# Substitutions in a minibinder against a DUF3775 protein

The target is a DUF3775 domain-containing protein from Hyphomicrobiales, and the binder is a 65-residue minibinder.

Target sequence: MENTMTELAELGIATRKVCFILSKARQFDAKEGVTDPGSGSNAIDDGMVDVLEDDRSDPVEQELKSFIQDLDIDEQVDLVALAWLGRGDGAIGDWSRLQSDARYAHNTRTAAYLMGLPLLADYLAEGLSLFGESCEDFDAE

Starting binder: PPPPRWEIQAALIRMIYRFLLQIVRERARETGDPAEVRALLRRAKEIVRELDKLIDPFDDDAEAQ

Co-folded model of the target and the binder:
């Protein structure tokens, strides 16, 4: 007898919303000067000294923060759980536990917490992959 | 009021990641071997991933008051 897949894992936030967040997280990381080593640009070398003095009025940062804050609480919980799954806190079979942990931890600072993770985009991509989803077909800006 | 503990931790981890990426960039200029560069980048991300697990969103922060 097979376990039903609905008892093991079910992602409650639409893949396109996750892909939008992932796209904006990569834009935010680029503005912070956290870029892949393959980039030929060094015009922001001095930016490393200023990283702790973030200006919270950054339009990309505000757009991403607002988008996450406008999600339903259940969606915000699943977004955090998905990031933790992609971070390696558990396997796909631990999804229920990760959801419960994220719901217990949920507060008004969830968006700020997620945006503070330097690898958020990587975590979301990996988490989606474990659900068999990807952002390959996403027409992101 | 002081920033929440997890915000300070996240900022430090981001600085560590930027430092690790600097090392990867320097090696990329020297080696010319894309496989070596990819391995170093993967290792840098693994280090940051382990550090991120130390952030606890339940920790006391200014909002908890």
């Amino acid at each position: 007898m097979e376990n039903t897949m609905t008892e093991l894992a079910e992602l409650g936030i639409a893949t396109r919303k996750v892909c939008f967040i992932l796209s904006k997280a990569r834009q935010f990381d680029a503005k912070e000067g956290v870029t892949d080593p393959g980039s030929g640009s060094n015009a922001i070398d001095d930016g490393m000294v200023d990283v702790l003095e973030d200006d919270r009025s950054d339009p990309v940062e505000q757009e991403l923060k607002s988008f996450i804050q406008d999600l339903d609480i259940d969606e915000q919980v699943d977004l955090v759980a998905l990031a933790w799954l992609g971070r390696g806190d558990g396997a796909i079979g631990d999804w229920s536990r990760l959801q419960s942990d994220a719901r217990y931890a949920h507060n008004t600072r969830t968006a700020a917490y997620l945006m503070g993770l330097p690898l958020l985009a990587d975590y979301l991509a990996e988490g989606l992959s474990l659900f068999g989803e990807s952002c390959e077909d996403f027409d992101a800006e | 009021p002081p920033p929440p503990r997890w915000e300070i931790q996240a900022a430090l981890i981001r600085m560590i990641y930027r430092f690790l990426l600097q090392i990867v960039r320097e090696r990329a200029r020297e080696t010319g071997d894309p496989a070596e560069v990819r391995a170093l980048l993967r290792r840098a991300k693994e280090i940051v991933r382990e550090l991120d697990k130390l952030i606890d969103p339940f920790d006391d922060d200014a909002e908890a008051q």

The site centers on target Y113 through Y123, including the L117, P118 and L119 loop. Around it lie target D29 through P37, W84 through D89, and R97 through R109. The binder meets this surface with two helices and a trailing loop.

All structures and binding changes here are computational predictions, not experimental observations. Each variant is compared with the parent sequence, the best design so far. Residues belong to the binder unless marked as the target's.

## Y17L/R49F

The substitutions Y17L/R49F bring a large predicted decline in binding. In the parent, Y17 on helix 1 rests against target P118 and L119. R49 on helix 2 hydrogen-bonds to the target backbone at G86 and R87, which a phenylalanine side chain cannot do. The variant cannot be placed reliably on the target, and neither substitution can be blamed alone.

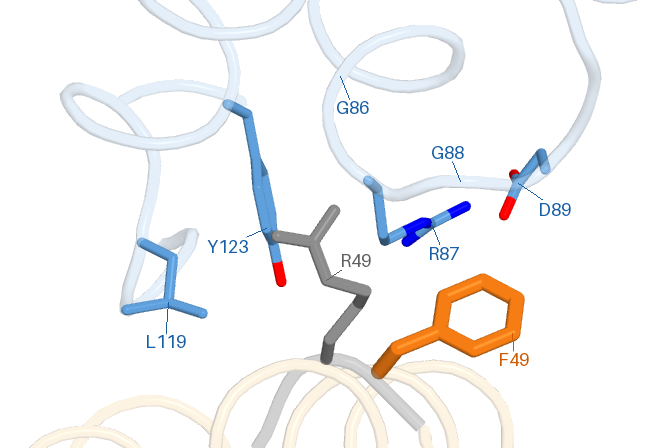
R49F near target G86, R87 and Y123, with the old side chain gray, the new one orange and target residues blue. Only one of the repeated predictions is pictured each time, with dashes for its possible hydrogen bonds; some don't hold up in repeat predictions, and the text doesn't count them.

## R18K/R49D

The model suggests that R18K/R49D leaves affinity far lower than before. R18 on helix 1 originally touches target V34 and V51, but the variant has no dependable binding arrangement. Aspartate cannot donate R49's hydrogen bonds, a plausible cause, although R18K may contribute.

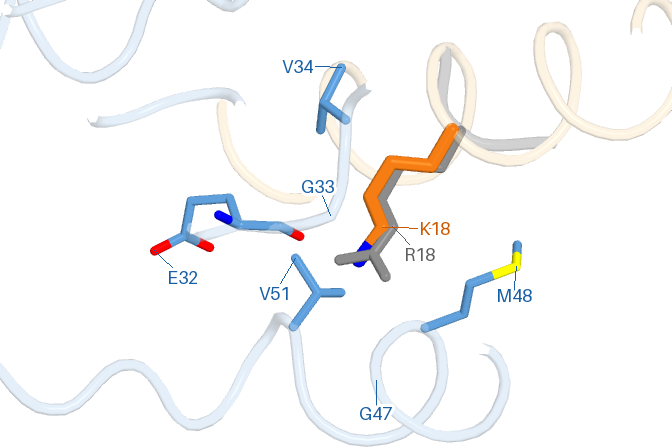
R18K, laid onto the parent's pose, near target E32, V34 and V51.

## Q22D/K53R

With Q22D/K53R, the binder likely ranks alongside the parent sequence, which is kept. Position 22 on helix 1 has no lasting contact either way. In the loop, R53 adds a salt bridge to target D89 and a hydrogen bond to the target G88 backbone. Repulsion from nearby target R87 may cancel these gains.

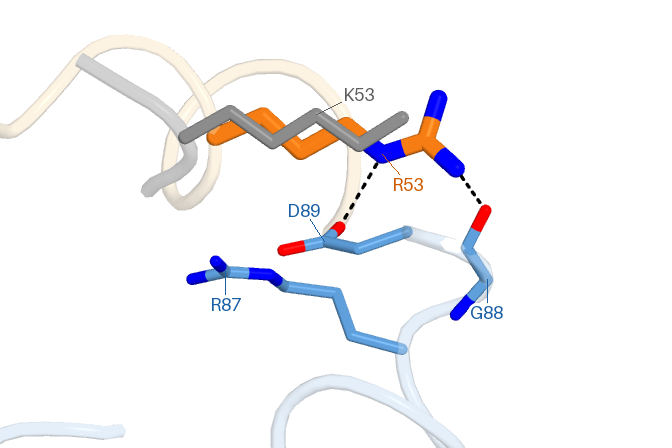
K53R beside target R87, G88 and D89.

## D52E/D61G

D52E/D61G is predicted to be detrimental to binding. At the end of helix 2, E52 keeps the hydrogen bond to target Y123 but trades a backbone hydrogen bond with target R87 for a salt bridge. Loop position 61 loses a glancing contact with target R109. The binder shifts, and the contacts do not clearly explain the decline.

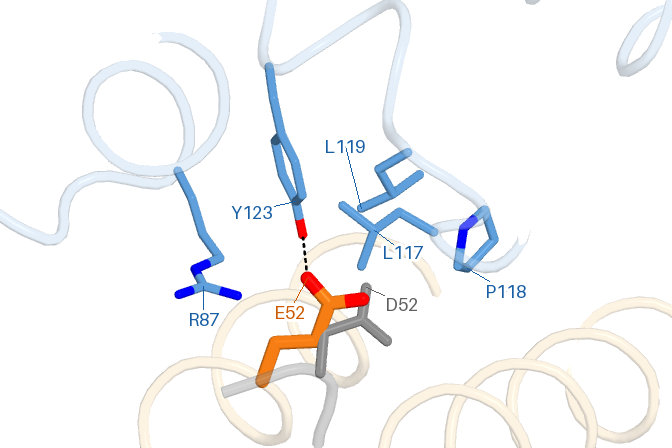
D52E with target R87, P118 and Y123.

## A10F/D52Q

Our model suggests that A10F/D52Q enhances recognition of the target, and this variant becomes the parent sequence. On helix 1, A10 reaches only target G116, whereas F10 covers target Y113, G116, L117 and P118. With the binder repositioned, Q52 hydrogen-bonds to target R87, Y123 and the P118 backbone. Both may help: the ring buries nonpolar surface, and the amide can donate as well as accept hydrogen bonds.

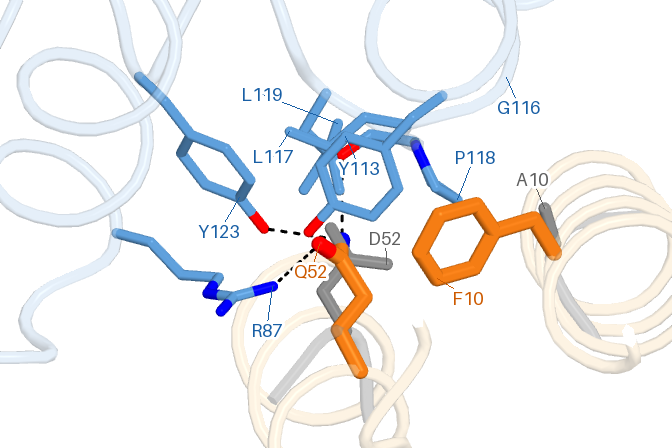
A10F/D52Q among target R87, Y113, G116, P118 and Y123.

## P1N/F10A

With P1N/F10A, the binder is expected to bind far less avidly. Position 1 makes no persistent contact before or after, while A10 only grazes target G116. The binder moves, and Q52 loses its hydrogen bonds to target R87 and P118. Removing the ring is the likelier cause.

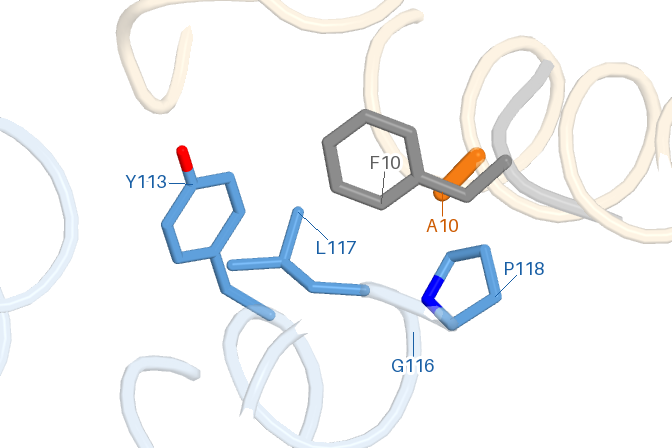
F10A against target Y113, G116, L117 and P118.

## F58N

The loop substitution F58N gives a predicted improvement in binding and is carried forward. F58 lies against target W84 and A105, and N58 against target Y104 and A105. A smaller polar residue may suit this loop, but the contacts alone do not account for the gain.

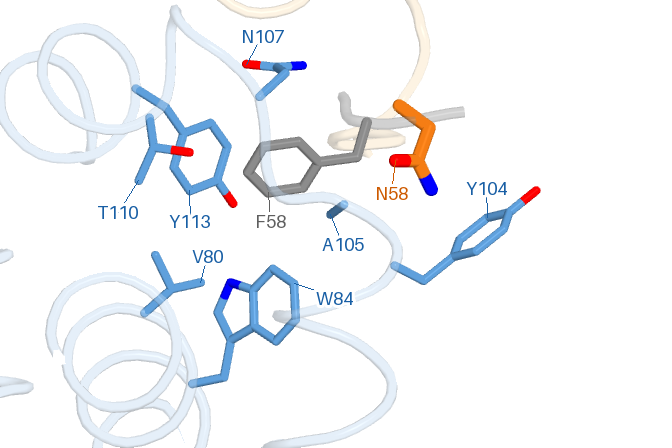
F58N near target W84, Y104 and A105.

## Y17S

The model suggests that Y17S leaves affinity much lower than before. In the parent, Y17 spans target V34 and L119, while serine holds no stable contact. The large ring probably fills a nonpolar space that serine is too short to reach.

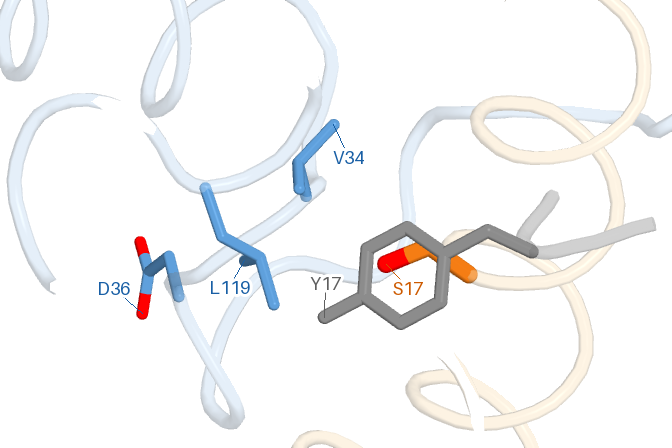
Y17S near target V34, D36 and L119.

## L54G/D56R

With L54G/D56R, the binder likely ranks above the parent sequence, and both loop substitutions are adopted. Neither original residue engages the target consistently. R56 lies along target W84 and forms a salt bridge with target D101, despite the nearby positive charge of target R97. G54 only brushes target R87 and D89, but its flexibility may help the loop settle. Their contributions are not separated.

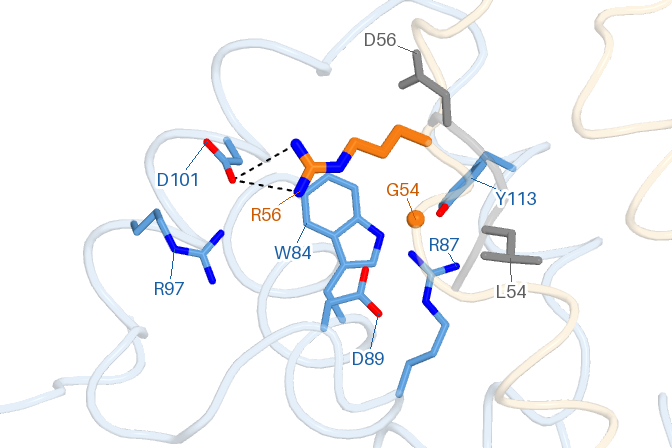
L54G/D56R, with the old binder laid onto the new pose, near target W84, R87, R97 and D101.

## F10R

F10R is predicted to be highly detrimental to binding. Arginine keeps the contact with target G116 but gives up target Y113, L117 and P118. This single substitution shows that position 10 matters in the model, probably because a charged, flexible chain is a poor match for this nonpolar patch.

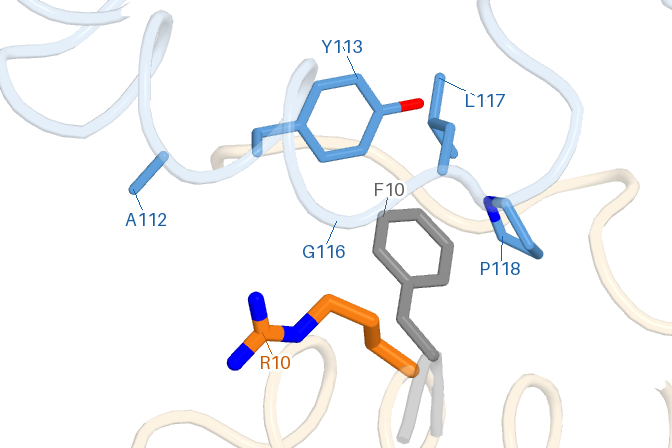
F10R against target Y113, G116, L117 and P118.

## F10S

Our model suggests that F10S hinders recognition of the target. Serine scarcely reaches target G116, and R14 loses its salt bridge to target D29. Like alanine and arginine, serine leaves the ring's packing unreplaced, though the contacts do not explain why its penalty is milder.

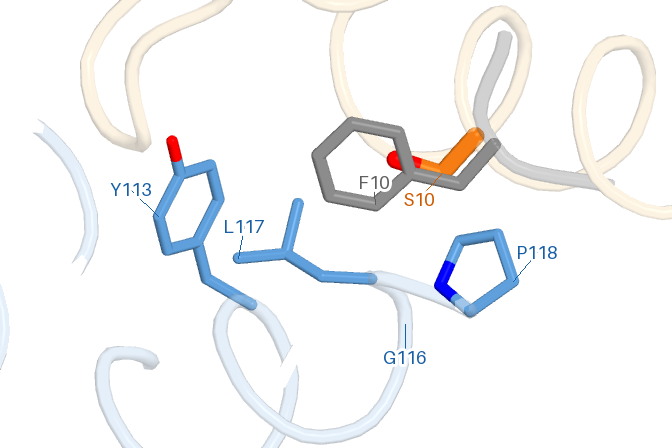
F10S beside target Y113, G116, L117 and P118.

## V48W/R49Y

With V48W/R49Y on helix 2, the modelled binder binds far less avidly. W48 adds target P118 to valine's contact with target L119. Y49 stays against target R87 but loses the hydrogen bond to the target G86 backbone, and Q52 and I55 lose backbone hydrogen bonds to target R87. The bulky rings may disturb this polar network.

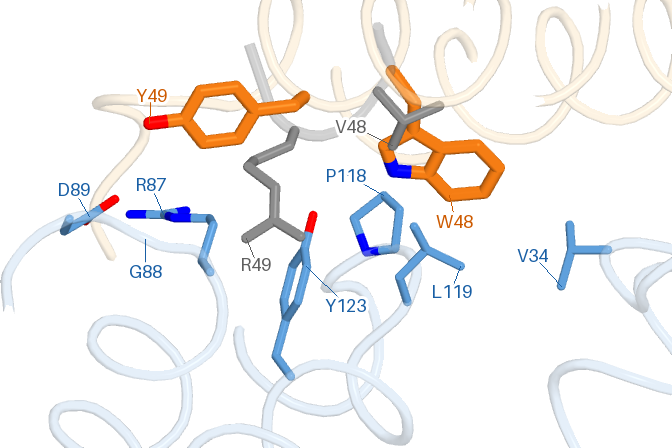
V48W/R49Y near target R87, P118, L119 and Y123.

## R18W/E63V

The substitutions R18W/E63V produce essentially no change in predicted binding, so the parent stays. R18's salt bridge to target E32 disappears, as does loop residue E63's faint contact with target Y104. Neither replacement settles on the target, which suggests that both contacts are dispensable.

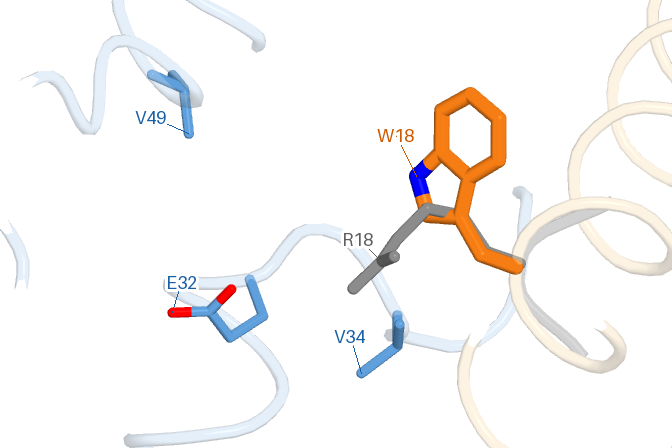
R18W near target E32, V34 and V49.

## P4R/R56M

The model suggests that P4R/R56M leaves affinity about where it was, and the parent is retained. Near the N-terminus, R4 still touches target R109, now pairing like charges. M56 keeps the contact with target W84 but loses target D101. The earlier gain from L54G/D56R may therefore owe more to packing or to glycine than to the salt bridge.

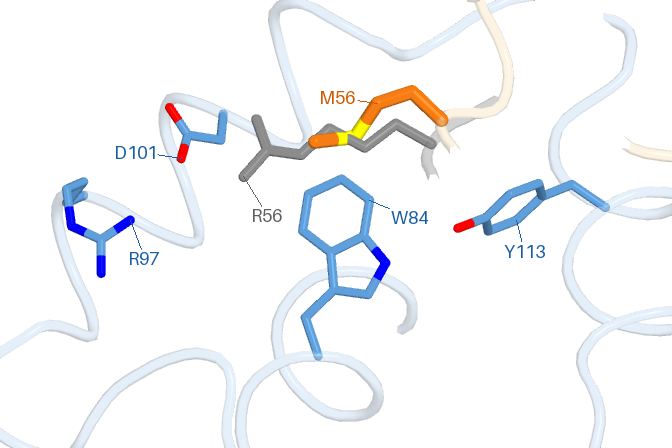
R56M with target W84, R97 and D101.

## R14M

With R14M on helix 1, the binder likely ranks level with the parent sequence, which stays. Methionine preserves packing against target P118 but loses the salt bridge to target D29 and hydrogen bonds to the target backbone at M115, G116 and L117. Those polar bonds may barely repay the cost of shedding water.

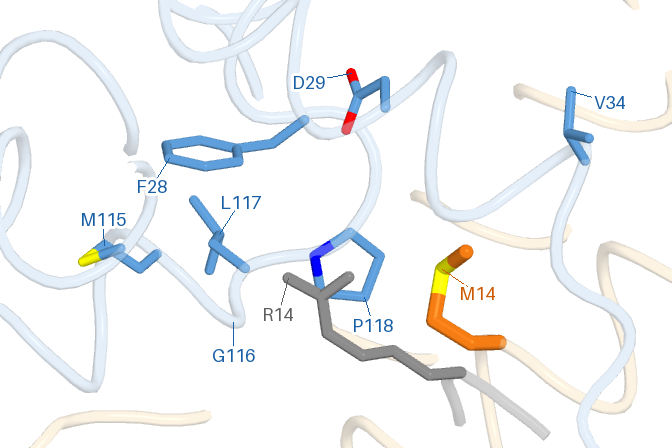
R14M near target D29, M115, G116, L117 and P118.

## I55E

Applied to the binder's loop, I55E is predicted to be detrimental to binding. Position 55 keeps its backbone hydrogen bond to target Y113 but loses the one to target R87, and R49 releases target G86. Since these bonds involve backbone atoms, glutamate may act by changing the loop's shape.

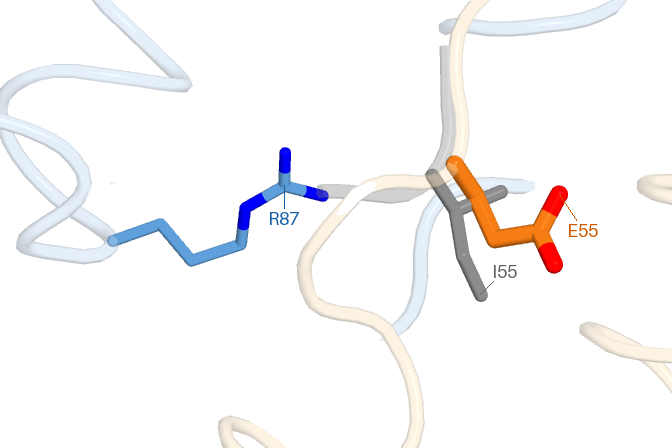
I55E beside target R87.

## R18D/V48Y

Our model suggests that R18D/V48Y severely hinders recognition of the target. D18 loses the salt bridge to target E32. Y48 gains contact with target P118, while F10 and I13 lose theirs. Because R18W/E63V is tolerated, crowding by tyrosine is a plausible cause, though aspartate could also repel the target's nearby acidic residues.

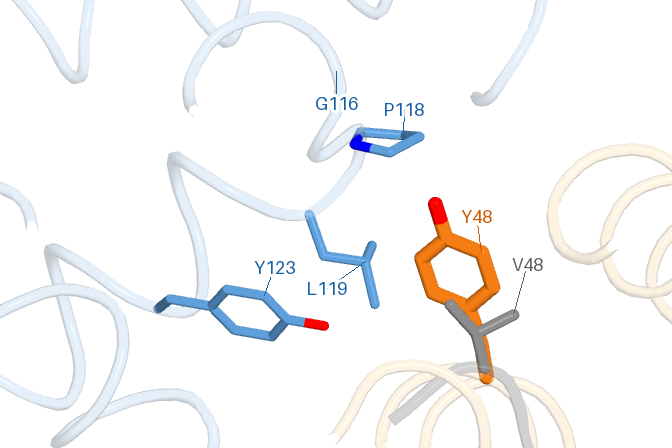
V48Y near target G116, P118, L119 and Y123.

## The resulting design

The best design carries A10F/D52Q/L54G/D56R/F58N. It is predicted to bind far better than the start, with a confidently modelled interface.

Final binder: PPPPRWEIQFALIRMIYRFLLQIVRERARETGDPAEVRALLRRAKEIVRELQKGIRPNDDDAEAQ

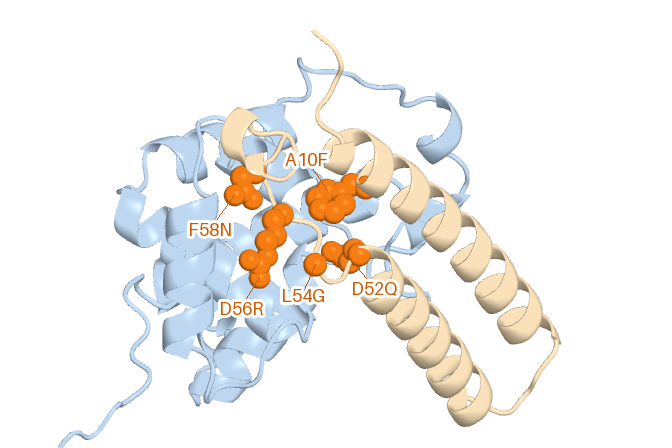
The final complex, with the target pale blue, the binder pale orange and side chains that differ from the start as orange spheres.

## What the predictions favor

The clearest preference is for aromatic side chains on helix 1: F10 over target Y113 and G116 through P118, and Y17 against target V34 and L119. On helix 2, the predictions favor compact V48, hydrogen-bonding R49, and a Q52 amide linking target R87, P118 and Y123, although this evidence comes from paired substitutions. In the loop, they favor I55 and N58, along with G54 paired with a long side chain at 56 that reaches target W84. The salt bridges from positions 14, 18 and 56 appear optional.

The predictions argue against small or charged residues at 10, serine at 17 and glutamate at 55. More tentatively, they argue against bulky aromatics at 48 and replacing R49.